# Designing a nanobody against a sensor histidine kinase

The target is a sensor histidine kinase from Micrococcales, and the sequence used here may cover just one domain. The binding site combines a helix face, a neighbouring strand and nearby acidic loops.

Target: MSAQPSTPTLTEAPDLGALLVDAVTVVAAAACRRSLLFTVDLDDEPLDLALPSAAWHDLVVSVLARAVATLPPGTEVALSLTRRAGLLTLRLSDTGPGVAPAASDGGITREAVEALGGGLEVTAVAGVGNVVGLTWSGGARGRHLTAV

Starting nanobody: EVQLVESGGGVVQPGGSLRLSCAASGFLSDDDVLYWYRQAAGIERELIAAIMSSVVTIYVDSVKGRFTISRDNSENTMYLQMNSLRAEDTGLYYCARSRDLNFSLAMKGLGIDSWGQGTLVTVSS

The predicted pose of the binder on its target:
């Protein structure tokens, strides 16, 4: 018997690292059936972004689900979520064949990222793998701090 | 009920390696989330690594590339391979398990169903 999972409320600024892990858990069973390995690297500092966290989570799940559906068995996927100079970057890299339909969903992923104010960059290197970068800028304040 | 026992701690020089083990006395399901936390003197326990469903590994930046978490279901044991150890890695290392997945709570050291007793790692020259 397992308890139902709970999601953070929208009244708190959620840690995006925790949301990333939650999104990975949504696809974990499918990843296991496909023999895919995921490594998630989280920043030591909590990361947040002033945007709808449920929409961000759903976007990330959709990207991960597509990767699970299209990558060959045995592929390793590395995820990292970092902030540098006000730019939040979710990076997905894989050891797949590097012949990317990952970005060729007719622009659906790009449109969803842009609807949240972000950008999408995809690099595919034949025989090496794919790198998908989702970026958000200008709206991130980090964790909200009261005036000291 | 699952009981967890850590082993493999000890004294090591900077740059050295240690392998920690976490043996479970009960059945571990593939759905269990297994964690390593560490606690330096005077500081709250901090999550450093986790493994879920045998195919998802999670690391914090301070251990990325140096520590590797793994799980052997046939031995009912989790491992933490620690390489390139630094003085800052000194502390008590705890393994932990949760049956209910709530990673937001686990990042705060909450929602854990079982804790080990801890094994001491000392990195000193």
């Amino acid at each position: 018997m397992s308890a139902q999972p709970s999601t953070p409320t929208l009244t708190e600024a959620p840690d995006l690292g925790a949301l990333l892990v939650d999104a990975v858990t949504v696809v974990a069973a499918a990843a296991c059936r496909r023999s895919l390995l995921f490594t998630v690297d989280l920043d030591d500092e909590p990361l947040d972004l002033a945007l709808p966290s449920a929409a961000w989570h759903d976007l990330v799940v959709s990207v991960l689900a597509r990767a699970v559906a299209t990558l060959p068995p045995g592929t390793e996927v590395a995820l990292s979520l970092t902030r540098r100079a006000g730019l939040l970057t979710l990076r997905l890299s894989d050891t797949g064949p590097g012949v990317a339909p990952a970005a060729s969903d007719g622009g659906i992923t790009r449109e969803a990222v842009e609807a949240l104010g972000g950008g999408l960059e995809v690099t595919a290197v034949a025989g090496v793998g794919n790198v998908v970068g989702l970026t958000w800028s200008g709206g991130a304040r980090g964790r909200h701090l009261t005036a000291v | 009920e699952v009981q967890l026992v850590e082993s493999g701690g000890g004294v090591v020089q900077p740059g050295g390696s240690l392998r920690l083990s976490c043996a479970a006395s009960g059945f571990l399901s593939d759905d269990d989330v297994l964690y390593w936390y560490r606690q330096a003197a005077g500081i709250e326990r901090e999550l450093i690594a986790a493994i879920m469903s045998s195919v998802v590994t999670i690391y914090v930046d301070s251990v990325k590339g140096r520590f590797t978490i793994s799980r052997d279901n046939s031995e009912n044991t989790m491992y933490l391979q620690m390489n390139s150890l630094r003085a800052e890695d000194t502390g008590l290392y705890y393994c932990a398990r949760s049956r209910d997945l709530n990673f937001s709570l686990a990042m705060k050291g909450l929602g854990i169903d079982s804790w080990g007793q801890g094994t001491l790692v000392t990195v000193s020259s």

All structures and changes in binding described here are computed, not measured. Numbering is sequential along each chain rather than by an antibody scheme. Every mutation is in the binder, and each round starts from, and is compared with, the best design so far.

## The CDR2 strand and the target helix

Round 1. What's the likely effect of V to L at position 55, V to W at position 56 and D to L at position 100?

Prediction: Likely a large loss in binding. In the starting design, CDR2 residue V55 rests against target C32 and L37 and pairs its backbone with target F38, while V56 meets target V24. D100, in CDR3, only grazes target S2. The variant cannot be placed reliably on the target, so its contacts are unknown. Crowding between helix and strand is plausible, but no single mutation can be blamed. The starting design stays.

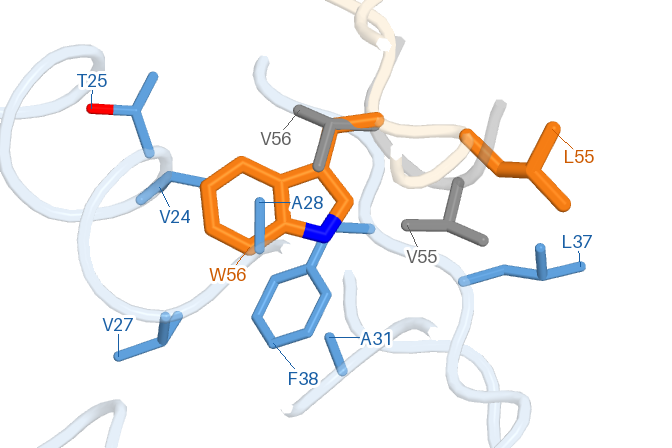
V to W at position 56 and V to L at position 55, laid onto the earlier design's pose near target V24, A28, L37 and F38, with old side chains gray, new ones orange and target residues blue. The close-ups each come from a single predicted structure, whose polar contacts are dashed; the text counts only contacts that most of the models share.

Round 2. Is the variant with I to V at position 58, N to V at position 102 and M to G at position 107 an upgrade or a downgrade?

Prediction: A large downgrade, so it is dropped. V58 reaches the same hydrophobic patch as isoleucine, target V21, V40 and L42, but may fill it less well. Position 102 has no lasting contact before or after, and G107 loses methionine's faint touch on target D15 and A18. The binder also shifts, and its T57 side chain loses a hydrogen bond to the backbone of target F38.

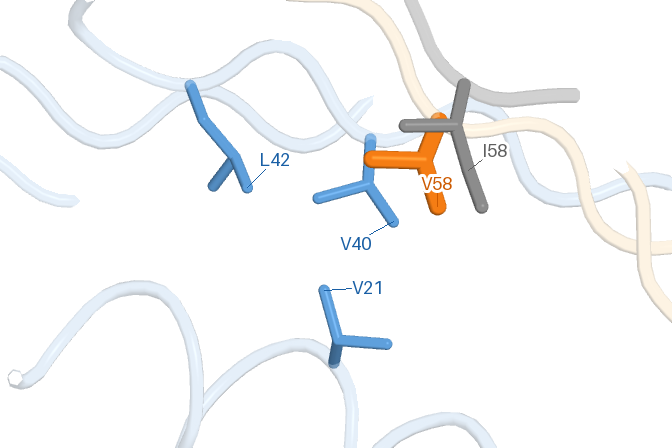
I to V at position 58, beside target V21, V40 and L42.

Round 3. How do M to Q at position 52, Y to F at position 59 and L to W at position 101 alter the interaction?

Prediction: The interaction is diminished. M52 lies against target T25, whereas the more polar Q52 only brushes target T25 and A28. F59 keeps tyrosine's contact with target T39 and its backbone bonds to target V40 and L42. W101 extends leucine's packing on target T25 to V21 and hydrogen-bonds to target D22 and T25. Looser packing at 52 may outweigh those additions. The starting design remains the best design so far.

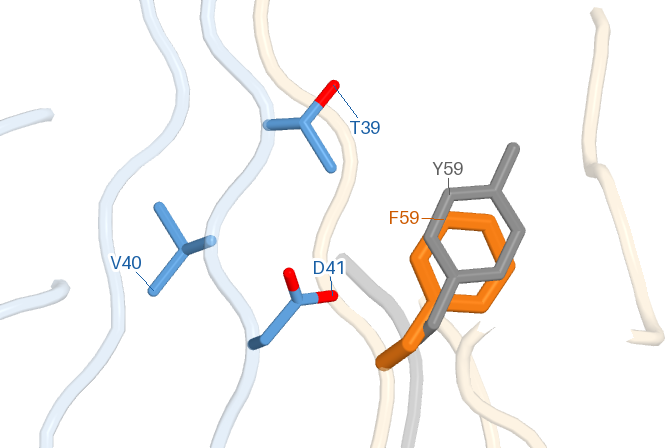
Y to F at position 59, beside target T39, V40 and D41.

## CDR3 and the surface around target L42

Round 4. What's the likely effect of M to R at position 107?

Prediction: Likely a gain in binding. Methionine hardly reaches target D15 and A18. Arginine forms a salt bridge with target D15, hydrogen-bonds to the backbone of target D43 and D44, and leans on target P46. Its long, positively charged side chain appears well matched to these acidic loops. R107 is carried forward.

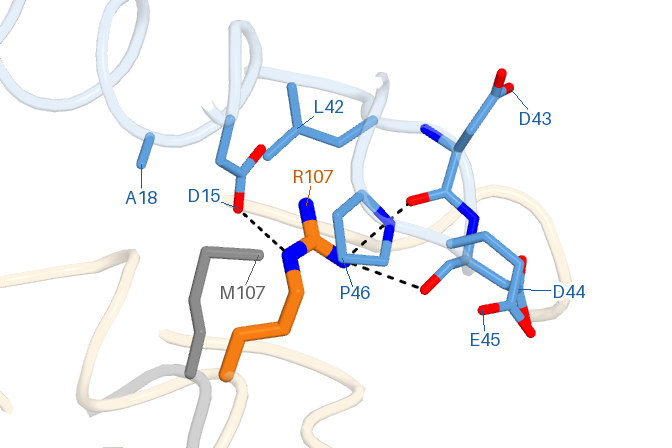
M to R at position 107, among target D15, D43, D44 and P46.

Round 5. Do I to F at position 58, Y to I at position 59 and K to F at position 108 make an upgrade or a downgrade?

Prediction: A large downgrade, and none is kept. F58 adds target V24 to isoleucine's contacts. I59 preserves the backbone pairing, but its side chain meets target D41 instead of T39. F108 reaches target L10, where lysine had no stable partner. Binder D61 loses a hydrogen bond to target D44, yet the contacts do not clearly explain so large a drop.

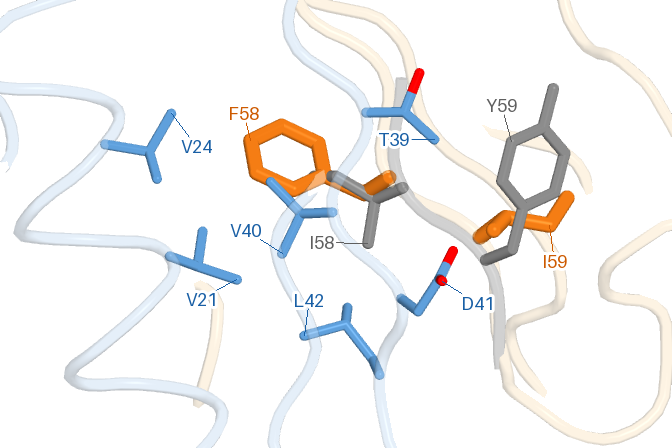
Y to I at position 59 and I to F at position 58, near target V21, V24, T39 and D41.

Round 6. How does F to R at position 103 alter the interaction?

Prediction: It is greatly diminished. F103 covers target A18, V21 and L42, a nonpolar patch spanning helix and strand. With arginine, no dependable bound arrangement emerges, probably because burying a charge on that patch is costly. F103 stays.

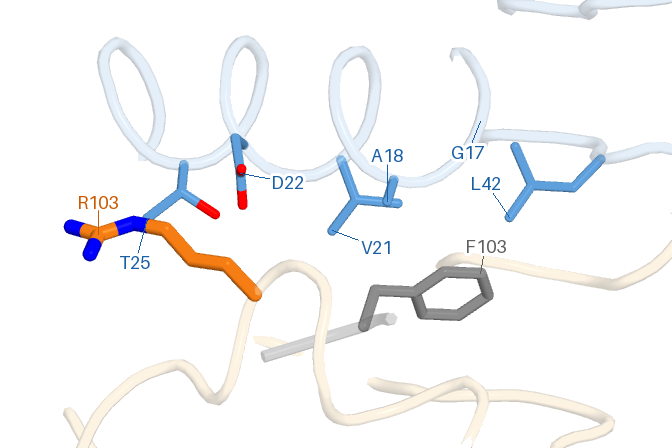
F to R at position 103, near target A18, V21, D22 and L42.

## Side chains along the paired strands

Round 7. What's the likely effect of T to S at position 57?

Prediction: Likely no real change. Serine loses threonine's side-chain hydrogen bonds to target T39 and the F38 backbone, but keeps the main-chain pairing with target F38 and V40. This suggests that the backbone does most of the work here. The best design so far retains T57.

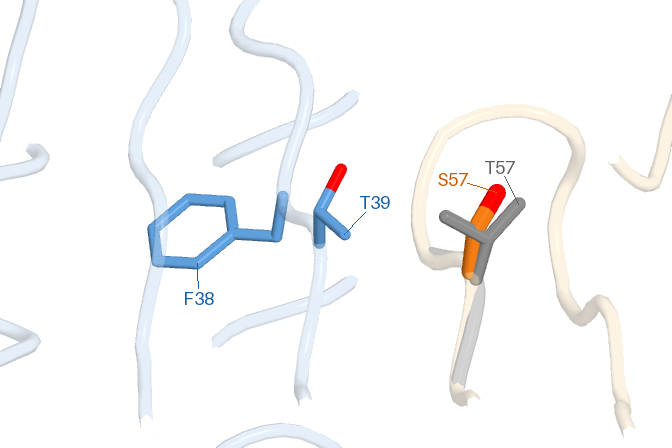
T to S at position 57, beside target F38 and T39.

Round 8. Is V to Y at position 56 an upgrade or a downgrade?

Prediction: A large downgrade. Tyrosine keeps valine's contact with target V24, adds target F38 and hydrogen-bonds to target T25. However, binder M52 comes away from target T25, and binder R107 from target P46. The ring may be too bulky to fit without unsettling the rest of the interface. V56 stays.

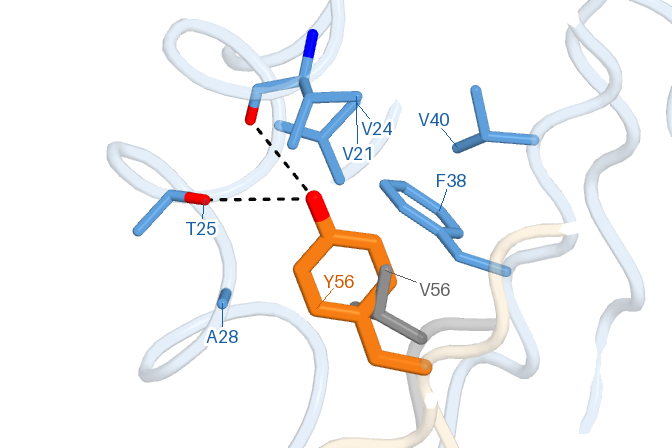
V to Y at position 56, among target V24, T25, A28 and F38.

Round 9. How do I to V at position 58, Y to F at position 59 and S to I at position 104 alter the interaction?

Prediction: It is diminished, so the variant is set aside. V58 and F59 keep their predecessors' partners, and I104 settles against target A18, which serine only skims. Binder R107 loses its hydrogen bond to the backbone of target D44. That loss or the smaller side chain at 58 could contribute, but the cause is not isolated.

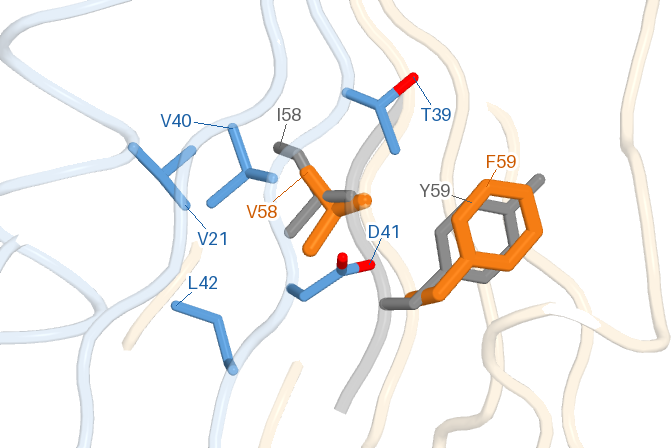
Y to F at position 59 and I to V at position 58, near target V21, T39, V40 and L42.

Round 10. What's the likely effect of T to R at position 57, F to M at position 103 and L to K at position 105?

Prediction: Likely a gain in binding. R57 keeps the backbone pairing, gives up threonine's side-chain hydrogen bonds and takes over target L37 from binder V55. M103, hydrophobic but flexible, covers target A18, V21 and L42 as phenylalanine does. Position 105 makes no lasting contact in either form, while binder K64 picks up a salt bridge with target D41. Credit cannot be assigned to any one mutation, and all three are carried forward.

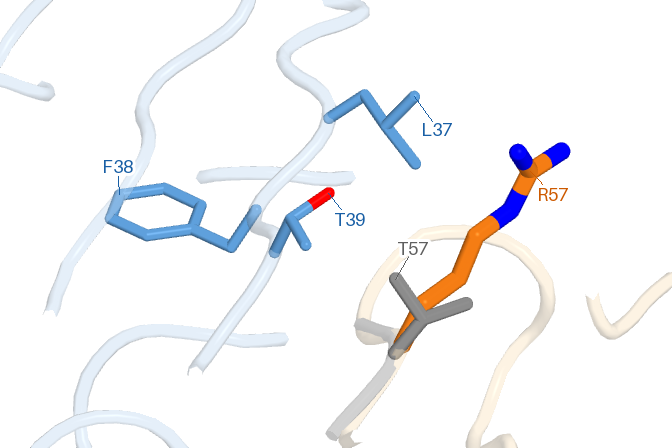
T to R at position 57, beside target L37, F38 and T39.

Round 11. Is the variant with V to L at position 55, I to L at position 58 and Y to W at position 59 an upgrade or a downgrade?

Prediction: A large downgrade, with no trustworthy placement on the target. Beforehand, V55 touches target C32, I58 fits against target V21, V40 and L42, and Y59 lies over target T39. V55 and Y59 also pair with the target's backbone. Changing size and branching together along this strand may spoil its fit. Nothing is kept.

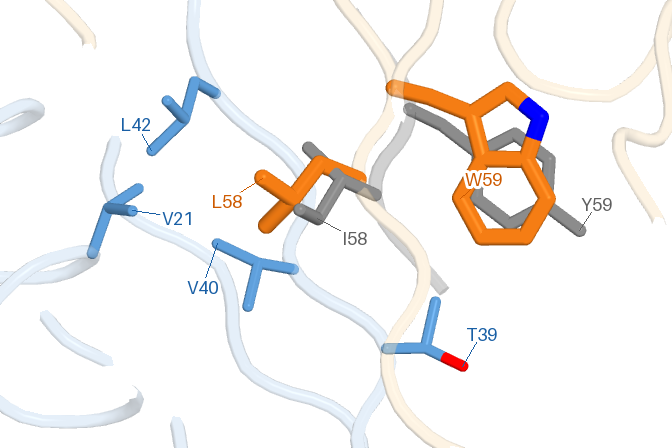
Y to W at position 59 and I to L at position 58, near target V21, T39, V40 and L42.

Round 12. How does R to E at position 57 alter the interaction?

Prediction: It leaves the interaction essentially unaltered. Glutamate, like arginine, rests on target L37 and pairs its backbone with target F38 and V40. Charge seems to matter little here, perhaps because either side chain can offer the leucine a nonpolar stem. R57 stays.

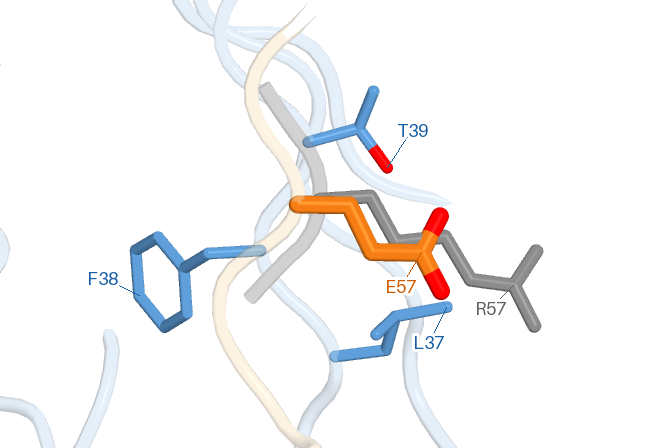
R to E at position 57, beside target L37, F38 and T39.

## The strand edge and the acidic loops

Round 13. What's the likely effect of R to Y at position 57, S to W at position 104 and R to S at position 107?

Prediction: Likely a large loss in binding. Y57 keeps the backbone pairing but trades target L37 for T39, and W104, like serine, makes only glancing contact. S107 loses arginine's salt bridge to target D15, its hydrogen bond to target D43 and its packing against target L42 and P46. The binder shifts, plausibly for lack of that anchor, and the variant is dropped.

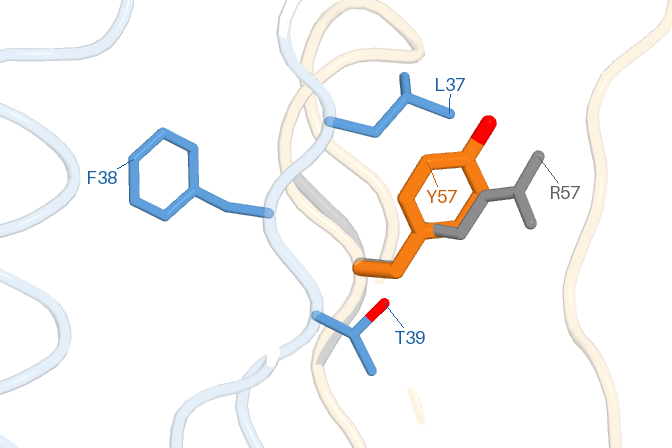
R to Y at position 57, beside target L37, F38 and T39.

Round 14. Do R to F at position 57, Y to I at position 59 and R to H at position 107 make an upgrade or a downgrade?

Prediction: A large downgrade, so the best design so far stands. The replaced residues engage target L37, T39 and the acidic loops, respectively. The variant's position is too uncertain to read new contacts. Histidine is shorter than arginine and mostly neutral, making it a suspect, though the strand mutations may also contribute.

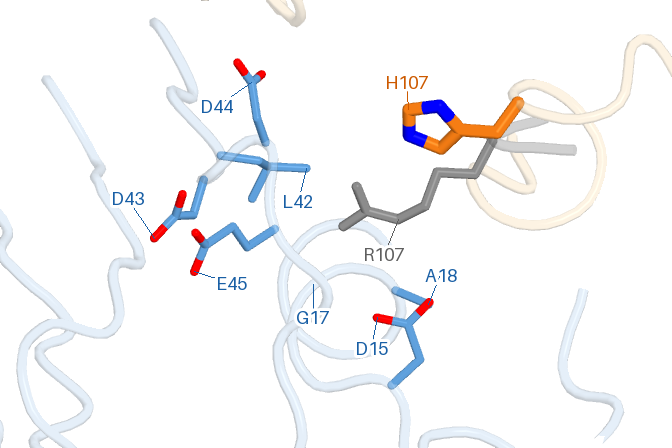
R to H at position 107, near target D15, L42, D43 and D44.

Round 15. How does R to I at position 107 alter the interaction?

Prediction: It is greatly diminished. Isoleucine merely grazes target D15, replacing neither arginine's salt bridge there nor its bond to the backbone of target D43. Packing against target L42 and P46 also disappears. This lone mutation suggests that hydrophobic bulk cannot substitute for reach and charge. R107 stays.

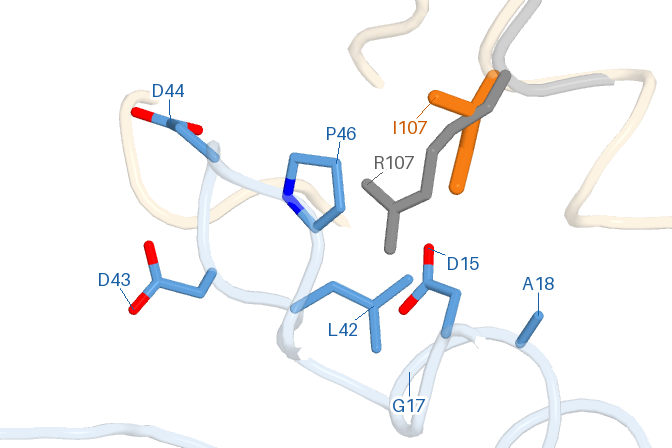
R to I at position 107, near target D15, L42, D43 and P46.

Round 16. What's the likely effect of R to H at position 107 on its own?

Prediction: Likely a large loss in binding. Histidine holds none of arginine's contacts, and binder K64 loses its salt bridge with target D41. This mutation alone could therefore account for much of the drop in round 14. R107 is again retained.

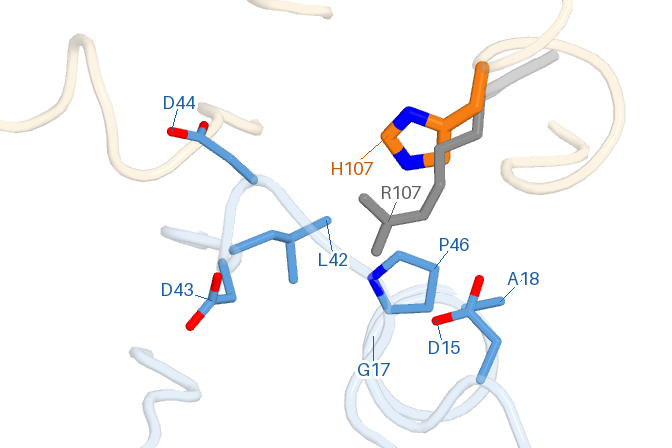
R to H at position 107, near target D15, L42, D43 and P46.

## The helix face and its surroundings

Round 17. Is the variant with V to I at position 56, L to G at position 101 and R to G at position 107 an upgrade or a downgrade?

Prediction: A large downgrade, and it is discarded. I56 keeps target V24 and adds A28. G101 gives up leucine's packing against target V21 and T25, G107 releases the acidic loops, and the binder shifts. Losing R107 is probably enough to explain the result, so it says little about the other mutations.

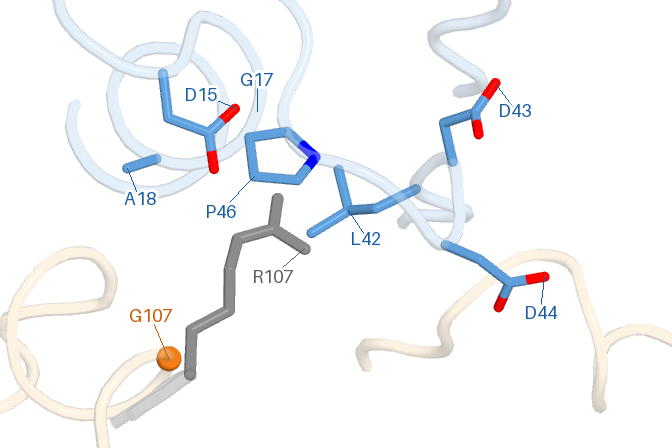
R to G at position 107, near target D15, L42, D43 and P46.

Round 18. How do S to R at position 53, R to K at position 57 and L to S at position 101 alter the interaction?

Prediction: The interaction is enhanced. S53 has no stable partner, whereas R53 lies across target A28 and A29, presumably using its long stem. K57 preserves the contact with target L37 and the backbone pairing. S101 loses target V21 but still touches target T25 and now hydrogen-bonds to it. Binder V56 also reaches target A28. Wider coverage of the helix may explain the gain, though no mutation is tested alone. All three are carried forward.

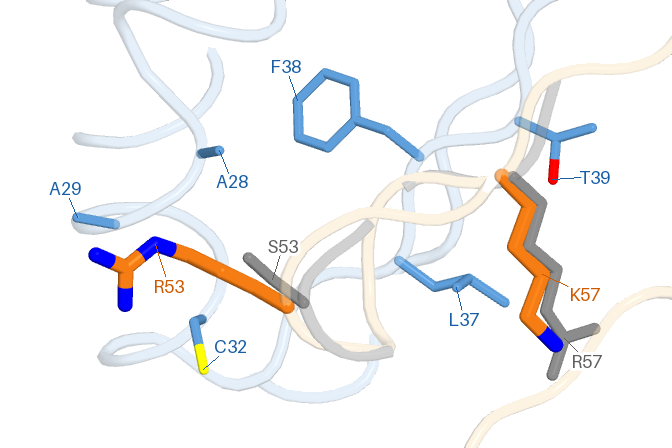
R to K at position 57 and S to R at position 53, near target A28, A29, C32 and L37.

## The whole interface

The round 18 design is the best overall and is predicted to bind far better than the starting nanobody. It differs from the start by R53, K57, S101, M103, K105 and R107.

Final nanobody: EVQLVESGGGVVQPGGSLRLSCAASGFLSDDDVLYWYRQAAGIERELIAAIMRSVVKIYVDSVKGRFTISRDNSENTMYLQMNSLRAEDTGLYYCARSRDSNMSKARKGLGIDSWGQGTLVTVSS

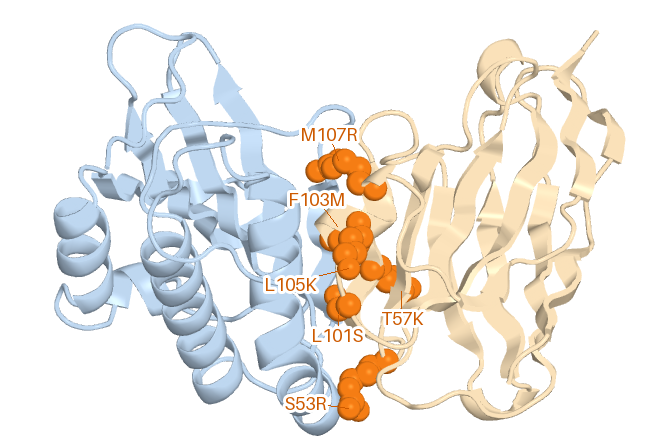
The final complex, with the target pale blue, the binder pale orange and the side chains that differ from the start as orange spheres.

The predictions favor a binder whose backbone at positions 55, 57, 59 and 61 pairs with target F38, V40 and L42. Position 57 tolerates several side chains, including either charge. Nearby, the favored design keeps compact valines at 55 and 56, isoleucine at 58, tyrosine at 59 and K64 opposite target D41.

In CDR3, they favor arginine at 107, reaching target D15 and D43, which is the best-supported preference. Position 103 suits a hydrophobic side chain, methionine or phenylalanine, over target A18, V21 and L42. Along the helix, binder M52 is retained, while R53 and S101 are supported only as part of a combination.

The predictions argue against replacing R107, putting arginine at 103 or placing a large aromatic ring at 56. Changes at 58 and 59 also fare poorly, though they are only tried alongside other mutations.